Designing a nanobody against a Methylobacterium DUF1330 protein

The target is a DUF1330 domain-containing protein from an unclassified Methylobacterium, possibly just one domain of it. The site spans a helical surface and the neighbouring strands and loop. The binder is a 113-residue nanobody, numbered sequentially rather than by an antibody scheme. All structures and binding outcomes here come from computation, not measurement.

Target: MSVYVLIDLDVHDPEVFAEYVAKVGPLIIQYGGKVVATDPEPELYEGDWAPSLVVVLEFETRAAVRAFYDAPEYQPIRAIRINSATSNGLIAVGR

Starting nanobody: QVQLQESGGGLVQAGGSLRLSCAASGNIDIIDAIGWYRQAPGKEREFVAAIIGDRFLLYADSVKGRFTISRDNAKNTVYLQMNSLKPEDTAVYYCASLWDGYWGQGTQVTVSS

In silico complex, binder last:
Amino acid sequence: MSVYVLIDLDVHDPEVFAEYVAKVGPLIIQYGGKVVATDPEPELYEGDWAPSLVVVLEFETRAAVRAFYDAPEYQPIRAIRINSATSNGLIAVGR
Amino acid sequence: QVQLQESGGGLVQAGGSLRLSCAASGNIDIIDAIGWYRQAPGKEREFVAAIIGDRFLLYADSVKGRFTISRDNAKNTVYLQMNSLKPEDTAVYYCASLWDGYWGQGTQVTVSS
């Protein structure tokens, strides 16, 4: 069984966001995550949700997601994202 | 099972240009997100540029306006066009998958004054 982290982002400072991208990938791998989708042109199917970037991560468990999110080494990296993009994220249980 | 191979490095005078290539082989479905990094002697590796999909482009401040990243999906190759080169750009340049931990072996770029 897997869990998925669904993330949308509206990047408003691409230069700062580039630092986040450069640093976050290795840490996701270290904590057992996998990027299973990255879509810089998501298609709105219905509603009025229109983010500029959608990312989907896969982890084995919710505990693995929390270990990544709460990791001391992630906190400065997370700050870079927060300062450069507006994002929402949630965890969905996979089958 | 992905191999990334850089090419196009060399010696160039300040103000000149080079184009680096990052060719991917193997299970290439994971090359959607590719970045360029560089490492000068005695310094830590630093981010240069990335491309996600076809048009989501990211650049470090130090290269913005001078470097352009692009891709040719038919050739499974990502390019870094480096213009207005400065001696500070001297480094080994690496391409890497952003999310999957694959790295090329690097290509040397040397910019003389």
């Amino acid at each position: 069984m897997s869990v998925y982290v669904l993330i949308d982002l509206d990047v408003h400072d691409p230069e700062v966001f580039a630092e986040y991208v450069a640093k976050v990938g290795p840490l996701i791998i270290q904590y057992g995550g996998k990027v299973v989708a990255t879509d810089p042109e998501p298609e709105l199917y219905e509603g009025d949700w229109a983010p500029s970037l959608v990312v989907v991560l896969e982890f084995e468990t919710r505990a693995a997601v929390r270990a990544f999110y709460d990791a001391p080494e992630y906190q400065p990296i997370r700050a870079i994202r927060i300062n450069s993009a507006t994002s929402n994220g949630l965890i969905a249980v996979g089958r | 099972q992905v191999q990334l191979q850089e090419s196009g490095g060399g010696l160039v005078q300040a103000g000149g240009s080079l184009r680096l290539s990052c060719a991917a082989s193997g299970n290439i479905d994971i090359i959607d997100a590719i970045g360029w990094y560089r490492q000068a002697p005695g310094k830590e590796r630093e981010f240069v540029a990335a491309i996600i999909g076809d048009r989501f482009l990211l650049y470090a401040d130090s290269v913005k306006g001078r470097f352009t990243i692009s891709r040719d999906n038919a050739k499974n190759t990502v390019y870094l066009q480096m213009n207005s080169l400065k001696p500070e750009d001297t480094a080994v340049y690496y391409c890497a998958s952003l999310w999957d931990g694959y790295w090329g072996q690097g290509t040397q770029v040397t910019v003389s004054s």

Each candidate edits the nanobody and is compared with the reference, the best design so far.

1. Binder Arg55 forms a salt bridge with target Glu41, and binder Leu58 rests on target Ala18, both from CDR2. What happens to binding with R55Y and L58D? Result: It likely drops sharply, and no reliable pose emerges. Losing an ion pair or placing a charge against a nonpolar surface could each be responsible.

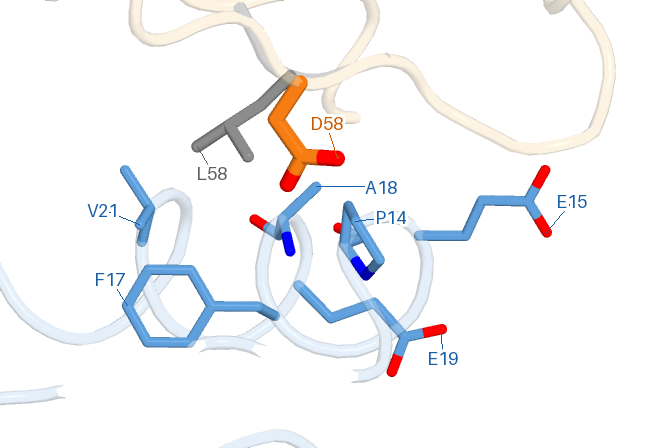
L58D near target Ala18, overlaid on the earlier pose, with the old side chain gray, the new one orange and target residues blue. Dashes in these pictures mark polar contacts in a single prediction; some don't hold up in repeat predictions, and the text doesn't count them.

2. Binder Phe56, in CDR2, nestles against target Val11, Phe17, Pro40 and Leu53. What does F56T do to binding? Result: It weakens predicted binding and leaves the pose uncertain. Threonine is probably too small and polar for this hydrophobic patch.

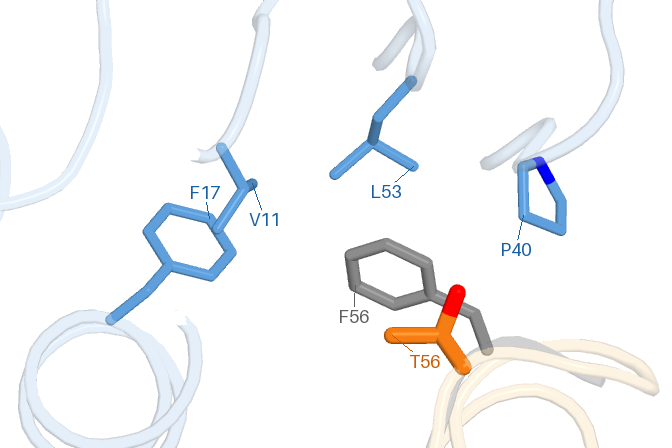
F56T with target Val11, Phe17, Pro40 and Leu53.

3. Binder Leu58 lies against target Ala18. Is the L58I variant likely to gain or lose affinity? Result: Likely neither, so the reference stays. Isoleucine meets target Pro14, Glu15 and Ala18, and its similar size and hydrophobicity probably make it an even trade.

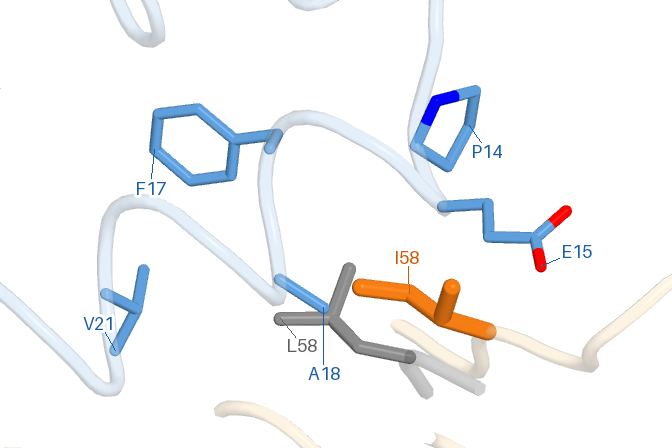
L58I with target Pro14, Glu15 and Ala18.

4. Binder Ile28, in CDR1, has no lasting contact with the target. Could I28T give a tighter hold? Result: Yes, a tighter hold is predicted, and this becomes the reference. Thr28 also stays clear, so the effect is presumably indirect. Binder Trp99 gains a hydrogen bond to the backbone of target Val21, while binder Leu98 loses touch with that valine.

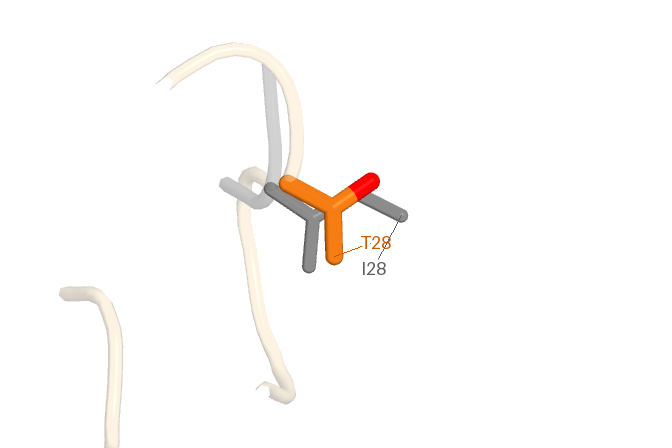
I28T, with the old binder overlaid on the new pose and no target residue close enough to draw.

5. Binder Ile30, in CDR1, makes no regular contact, while Leu98, in CDR3, sits on target Ala22. What happens to binding with I30N and L98M? Result: It likely rises substantially, and both edits carry forward. Asn30 grazes target Ile29, and Met98 covers target Val21 as well as Ala22. Flexible methionine may follow the helix surface better, but this candidate cannot apportion the credit.

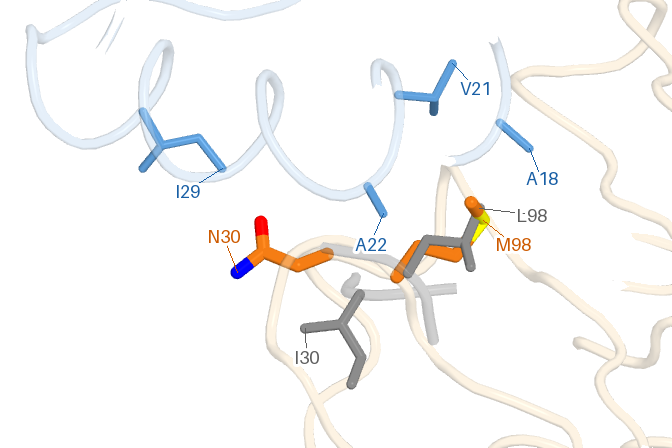
L98M and I30N with target Val21, Ala22 and Ile29.

6. Binder Phe56 now contacts target Phe17, Thr38, Pro40 and Leu53, and binder Tyr59 brushes target Pro14 and Glu15. What do F56Y and Y59G do to binding? Result: They greatly weaken predicted binding. Tyr56 keeps the same partners, while Gly59 only skims Glu15. A hydroxyl in a greasy patch or a loosened CDR2 backbone might be the cause.

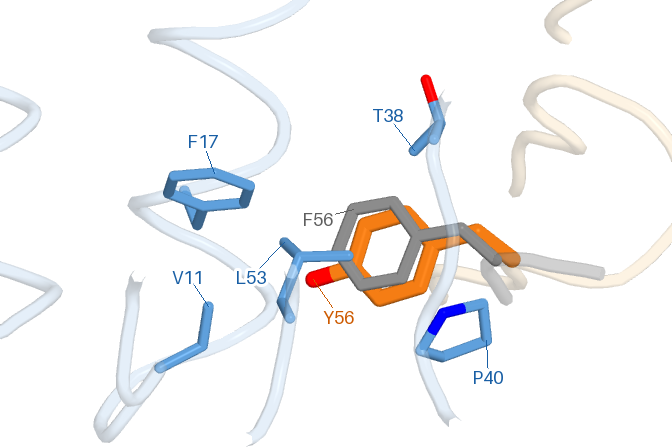
F56Y with target Phe17, Thr38, Pro40 and Leu53.

7. Binder Phe56 occupies that same patch, and Leu58 leans on target Pro14, Phe17 and Ala18. Is a variant with F56K and L58I likely to gain or lose affinity? Result: Likely to lose a great deal, with no dependable pose. L58I was neutral earlier, so the charged lysine is the stronger suspect.

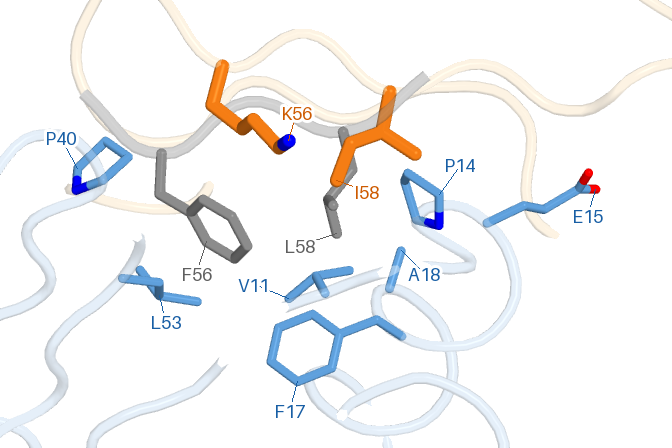
L58I and F56K with target Phe17, Ala18, Pro40 and Leu53.

8. Binder Ala33, in CDR1, lightly touches target Val21. Could A33V give a tighter hold? Result: No, a much looser one is predicted. Valine grazes target Val21 and Thr38, but binder Ile52 leaves Val21 and binder Arg55 loses its salt bridge to target Asp39. The extra bulk may nudge CDR2 out of place.

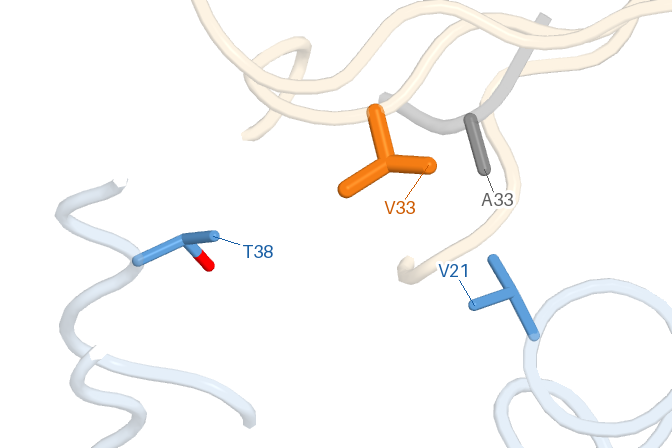
A33V with target Val21 and Thr38.

9. Binder Met98 covers target Val21 and Ala22, while Asp100, also in CDR3, has no steady partner. What happens to binding with M98L and D100N? Result: It likely falls steeply. Leu98 keeps both contacts and Asn100 brushes target Pro26 and Ile29. Some CDR2 contacts rearrange, but nothing shows which edit is responsible.

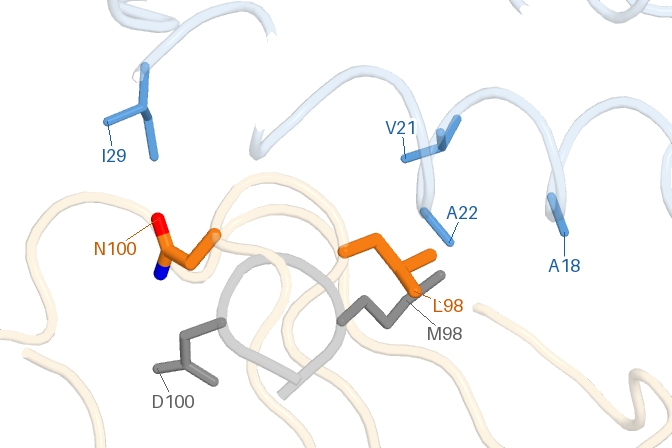
M98L and D100N with target Val21, Ala22 and Ile29.

10. Binder Phe56 meets target Phe17, Thr38, Pro40 and Leu53, and Met98 meets target Val21 and Ala22. What do F56L and M98R do to binding? Result: They weaken it severely in the prediction. Leu56 keeps only Thr38 and Leu53, and Arg98 only Ala22. Thinner hydrophobic packing in both places is a plausible cause.

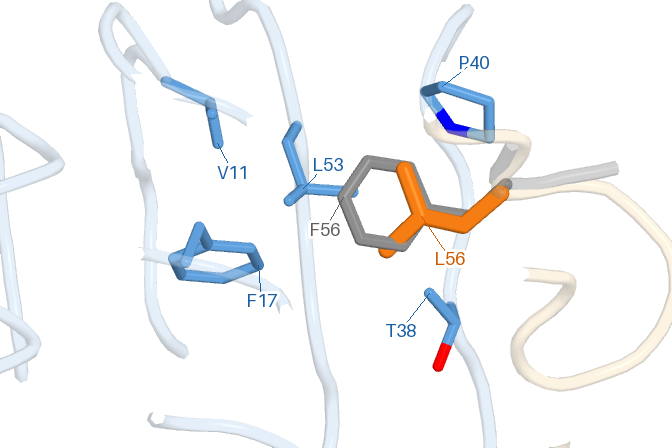
F56L with target Phe17, Thr38, Pro40 and Leu53.

11. Binder Asp54, in CDR2, has no stable contact, while Phe56 fills its usual patch. Is a variant with D54G and F56L likely to gain or lose affinity? Result: Likely to lose it. Gly54 stays clear, Leu56 retains only target Pro40, and binder Arg55 parts from target Asp39. Leucine probably covers less than the ring, though glycine may contribute.

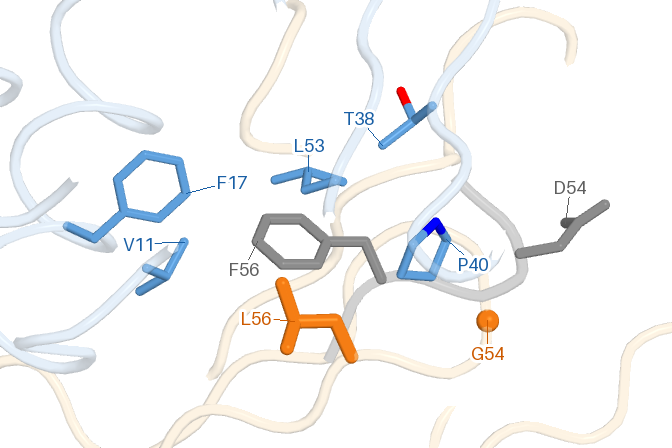
F56L and D54G with target Phe17, Thr38, Pro40 and Leu53.

12. Binder Phe56 sits among target Phe17, Thr38, Pro40 and Leu53. Could F56K alone give a tighter hold? Result: No, the predicted hold is far looser. The pose shifts, lysine touches only Pro40, and the salt bridge to target Asp39 disappears. Burying a charge here is probably too costly.

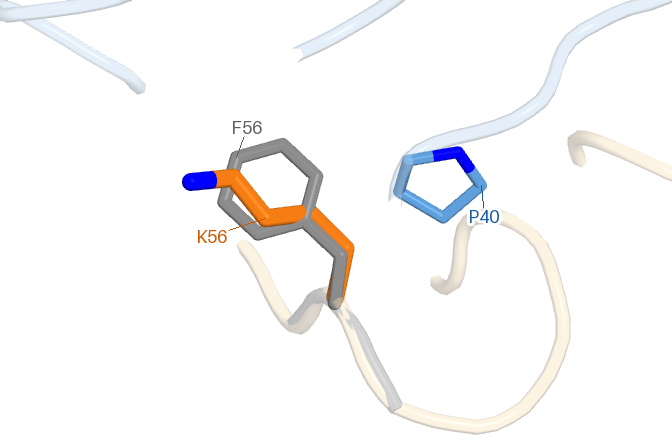
F56K with target Pro40, the old binder overlaid on the new pose.

13. Binder Phe56 has the same partners as before. What happens to binding in the F56W variant? Result: It likely goes down. Tryptophan keeps those partners, but binder Leu58 loses target Phe17, suggesting that the larger ring disturbs the neighbouring fit.

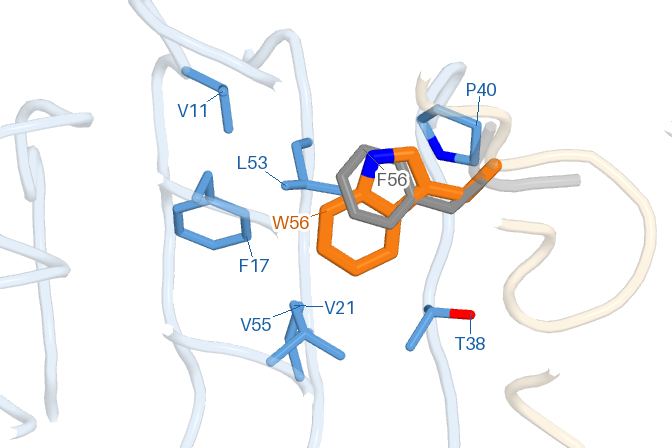
F56W with target Phe17, Thr38, Pro40 and Leu53.

14. Binder Trp99, in CDR3, hydrogen-bonds to the backbone of target Val21 and lies against target Gly25, Pro26 and Val35. What does W99L do to binding? Result: It strengthens predicted binding and becomes the reference. Leucine only skims target Gly25, Pro26, Ile29 and Val35, and binder Arg55 loses its bridge to target Glu41. However, binder Asn30, Ile52 and Met98 gain packing against target Ile29, Thr38 and Ala18, respectively. The smaller side chain may let them settle closer.

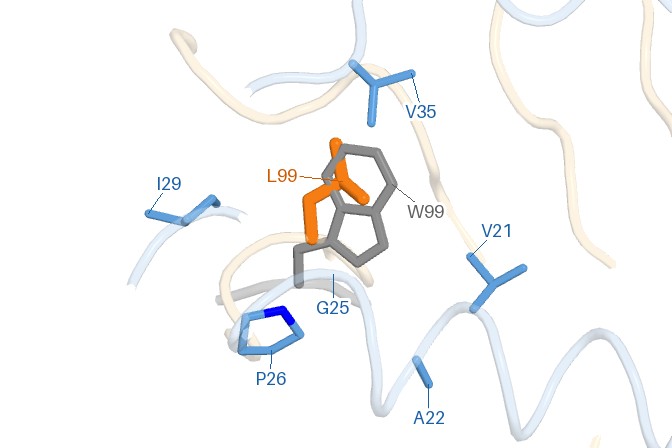
W99L with target Val21, Gly25, Pro26, Ile29 and Val35.

15. Binder Phe56 still contacts target Phe17, Thr38, Pro40 and Leu53. Is the F56M variant likely to gain or lose affinity? Result: Likely to lose it. Methionine reaches the same residues, so contacts do not explain the drop. A flat, rigid ring may simply fit better.

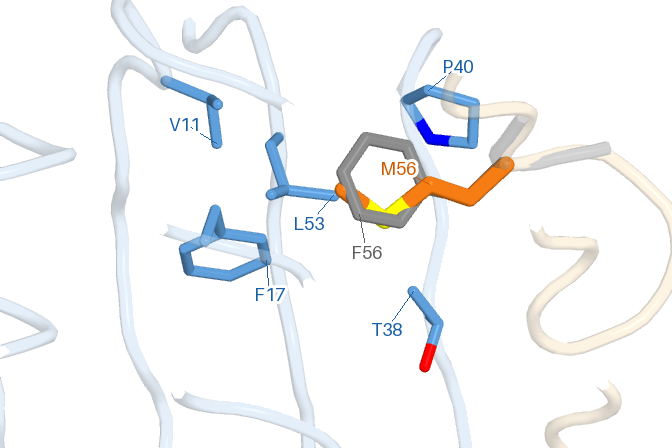
F56M with target Phe17, Thr38, Pro40 and Leu53.

16. Binder Asn30 rests against target Ile29. Could N30I give a tighter hold? Result: No, a looser hold is expected. The restored isoleucine makes no lasting contact. This suggests asparagine helps in its own right, perhaps through the shape it gives CDR1.

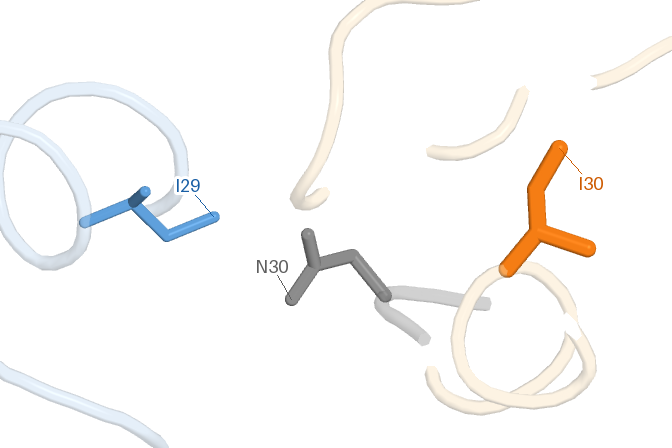
N30I with target Ile29.

17. Binder Gly53, in CDR2, makes no consistent contact. What happens to binding in the G53R variant? Result: It likely drops sharply. Arginine hydrogen-bonds to the backbone of target Val36 and meets target Thr38, but binder Asn30 and Ile52 lose target Ile29 and Val21, respectively. The long side chain may wedge the surfaces apart.

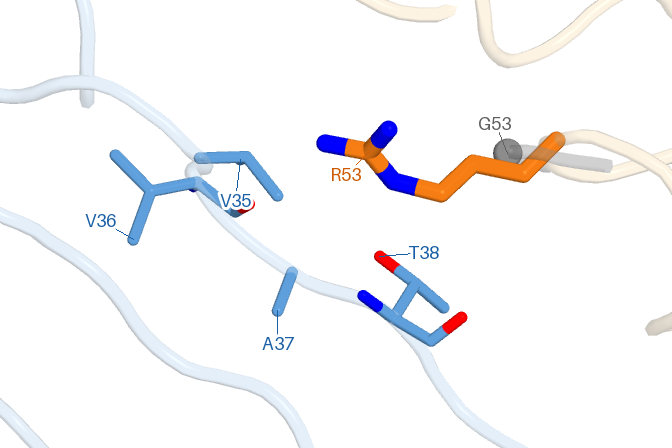
G53R with target Val36 and Thr38.

18. Binder Leu57, in CDR2, has no steady target partner. What does L57P do to binding? Result: It greatly weakens predicted binding. Proline also stays clear, and binder Arg55 even regains target Glu41, so contacts offer no explanation. Proline may strain the backbone between binder Phe56 and Leu58.

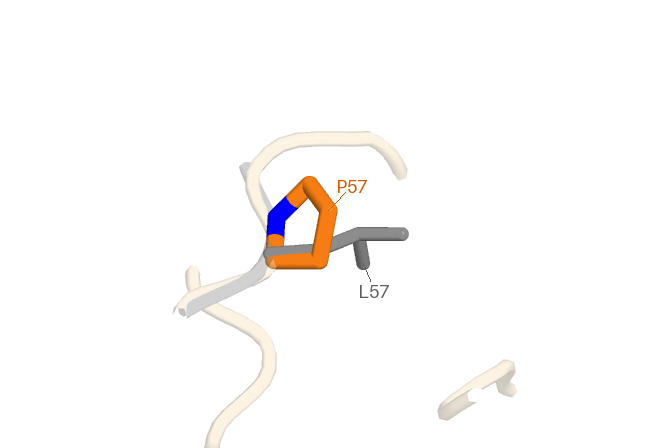
L57P, with no target residue close enough to draw.

The best design is candidate 14, carrying I28T, I30N, L98M and W99L. Its modelled interface is confident, and it is predicted to bind far better than the start.

Final nanobody: QVQLQESGGGLVQAGGSLRLSCAASGNTDNIDAIGWYRQAPGKEREFVAAIIGDRFLLYADSVKGRFTISRDNAKNTVYLQMNSLKPEDTAVYYCASMLDGYWGQGTQVTVSS

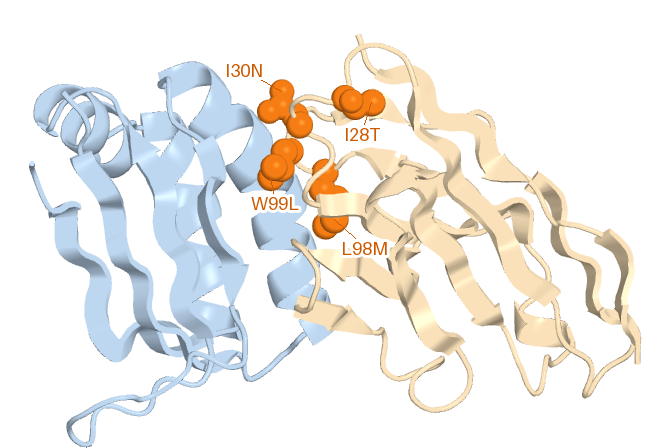
The final complex, with the target pale blue, the binder pale orange and side chains changed from the start as orange spheres.

What does this target want from a binder? The predictions favor a largely hydrophobic interface built around binder Phe56, set against target Phe17, Thr38, Pro40 and Leu53. Every candidate replacing it fares worse. Beside it, binder Ile52 covers target Val21 and Thr38, binder Arg55 pairs with target Asp39, and position 58 takes leucine or isoleucine against target Pro14 and Ala18. Framework Phe47, Ala60 and Asp61 meet the helix around target Glu15, although Asp61 brings a like charge close.

In CDR3, the predictions favor leucine over tryptophan at 99 and, less certainly, methionine at 98 along target Ala18, Val21 and Ala22. In CDR1, they favor polar Thr28 and Asn30 over isoleucines. They argue against extra bulk at binder positions 33 and 53, lysine at 56 and proline at 57, even where an edit adds a contact.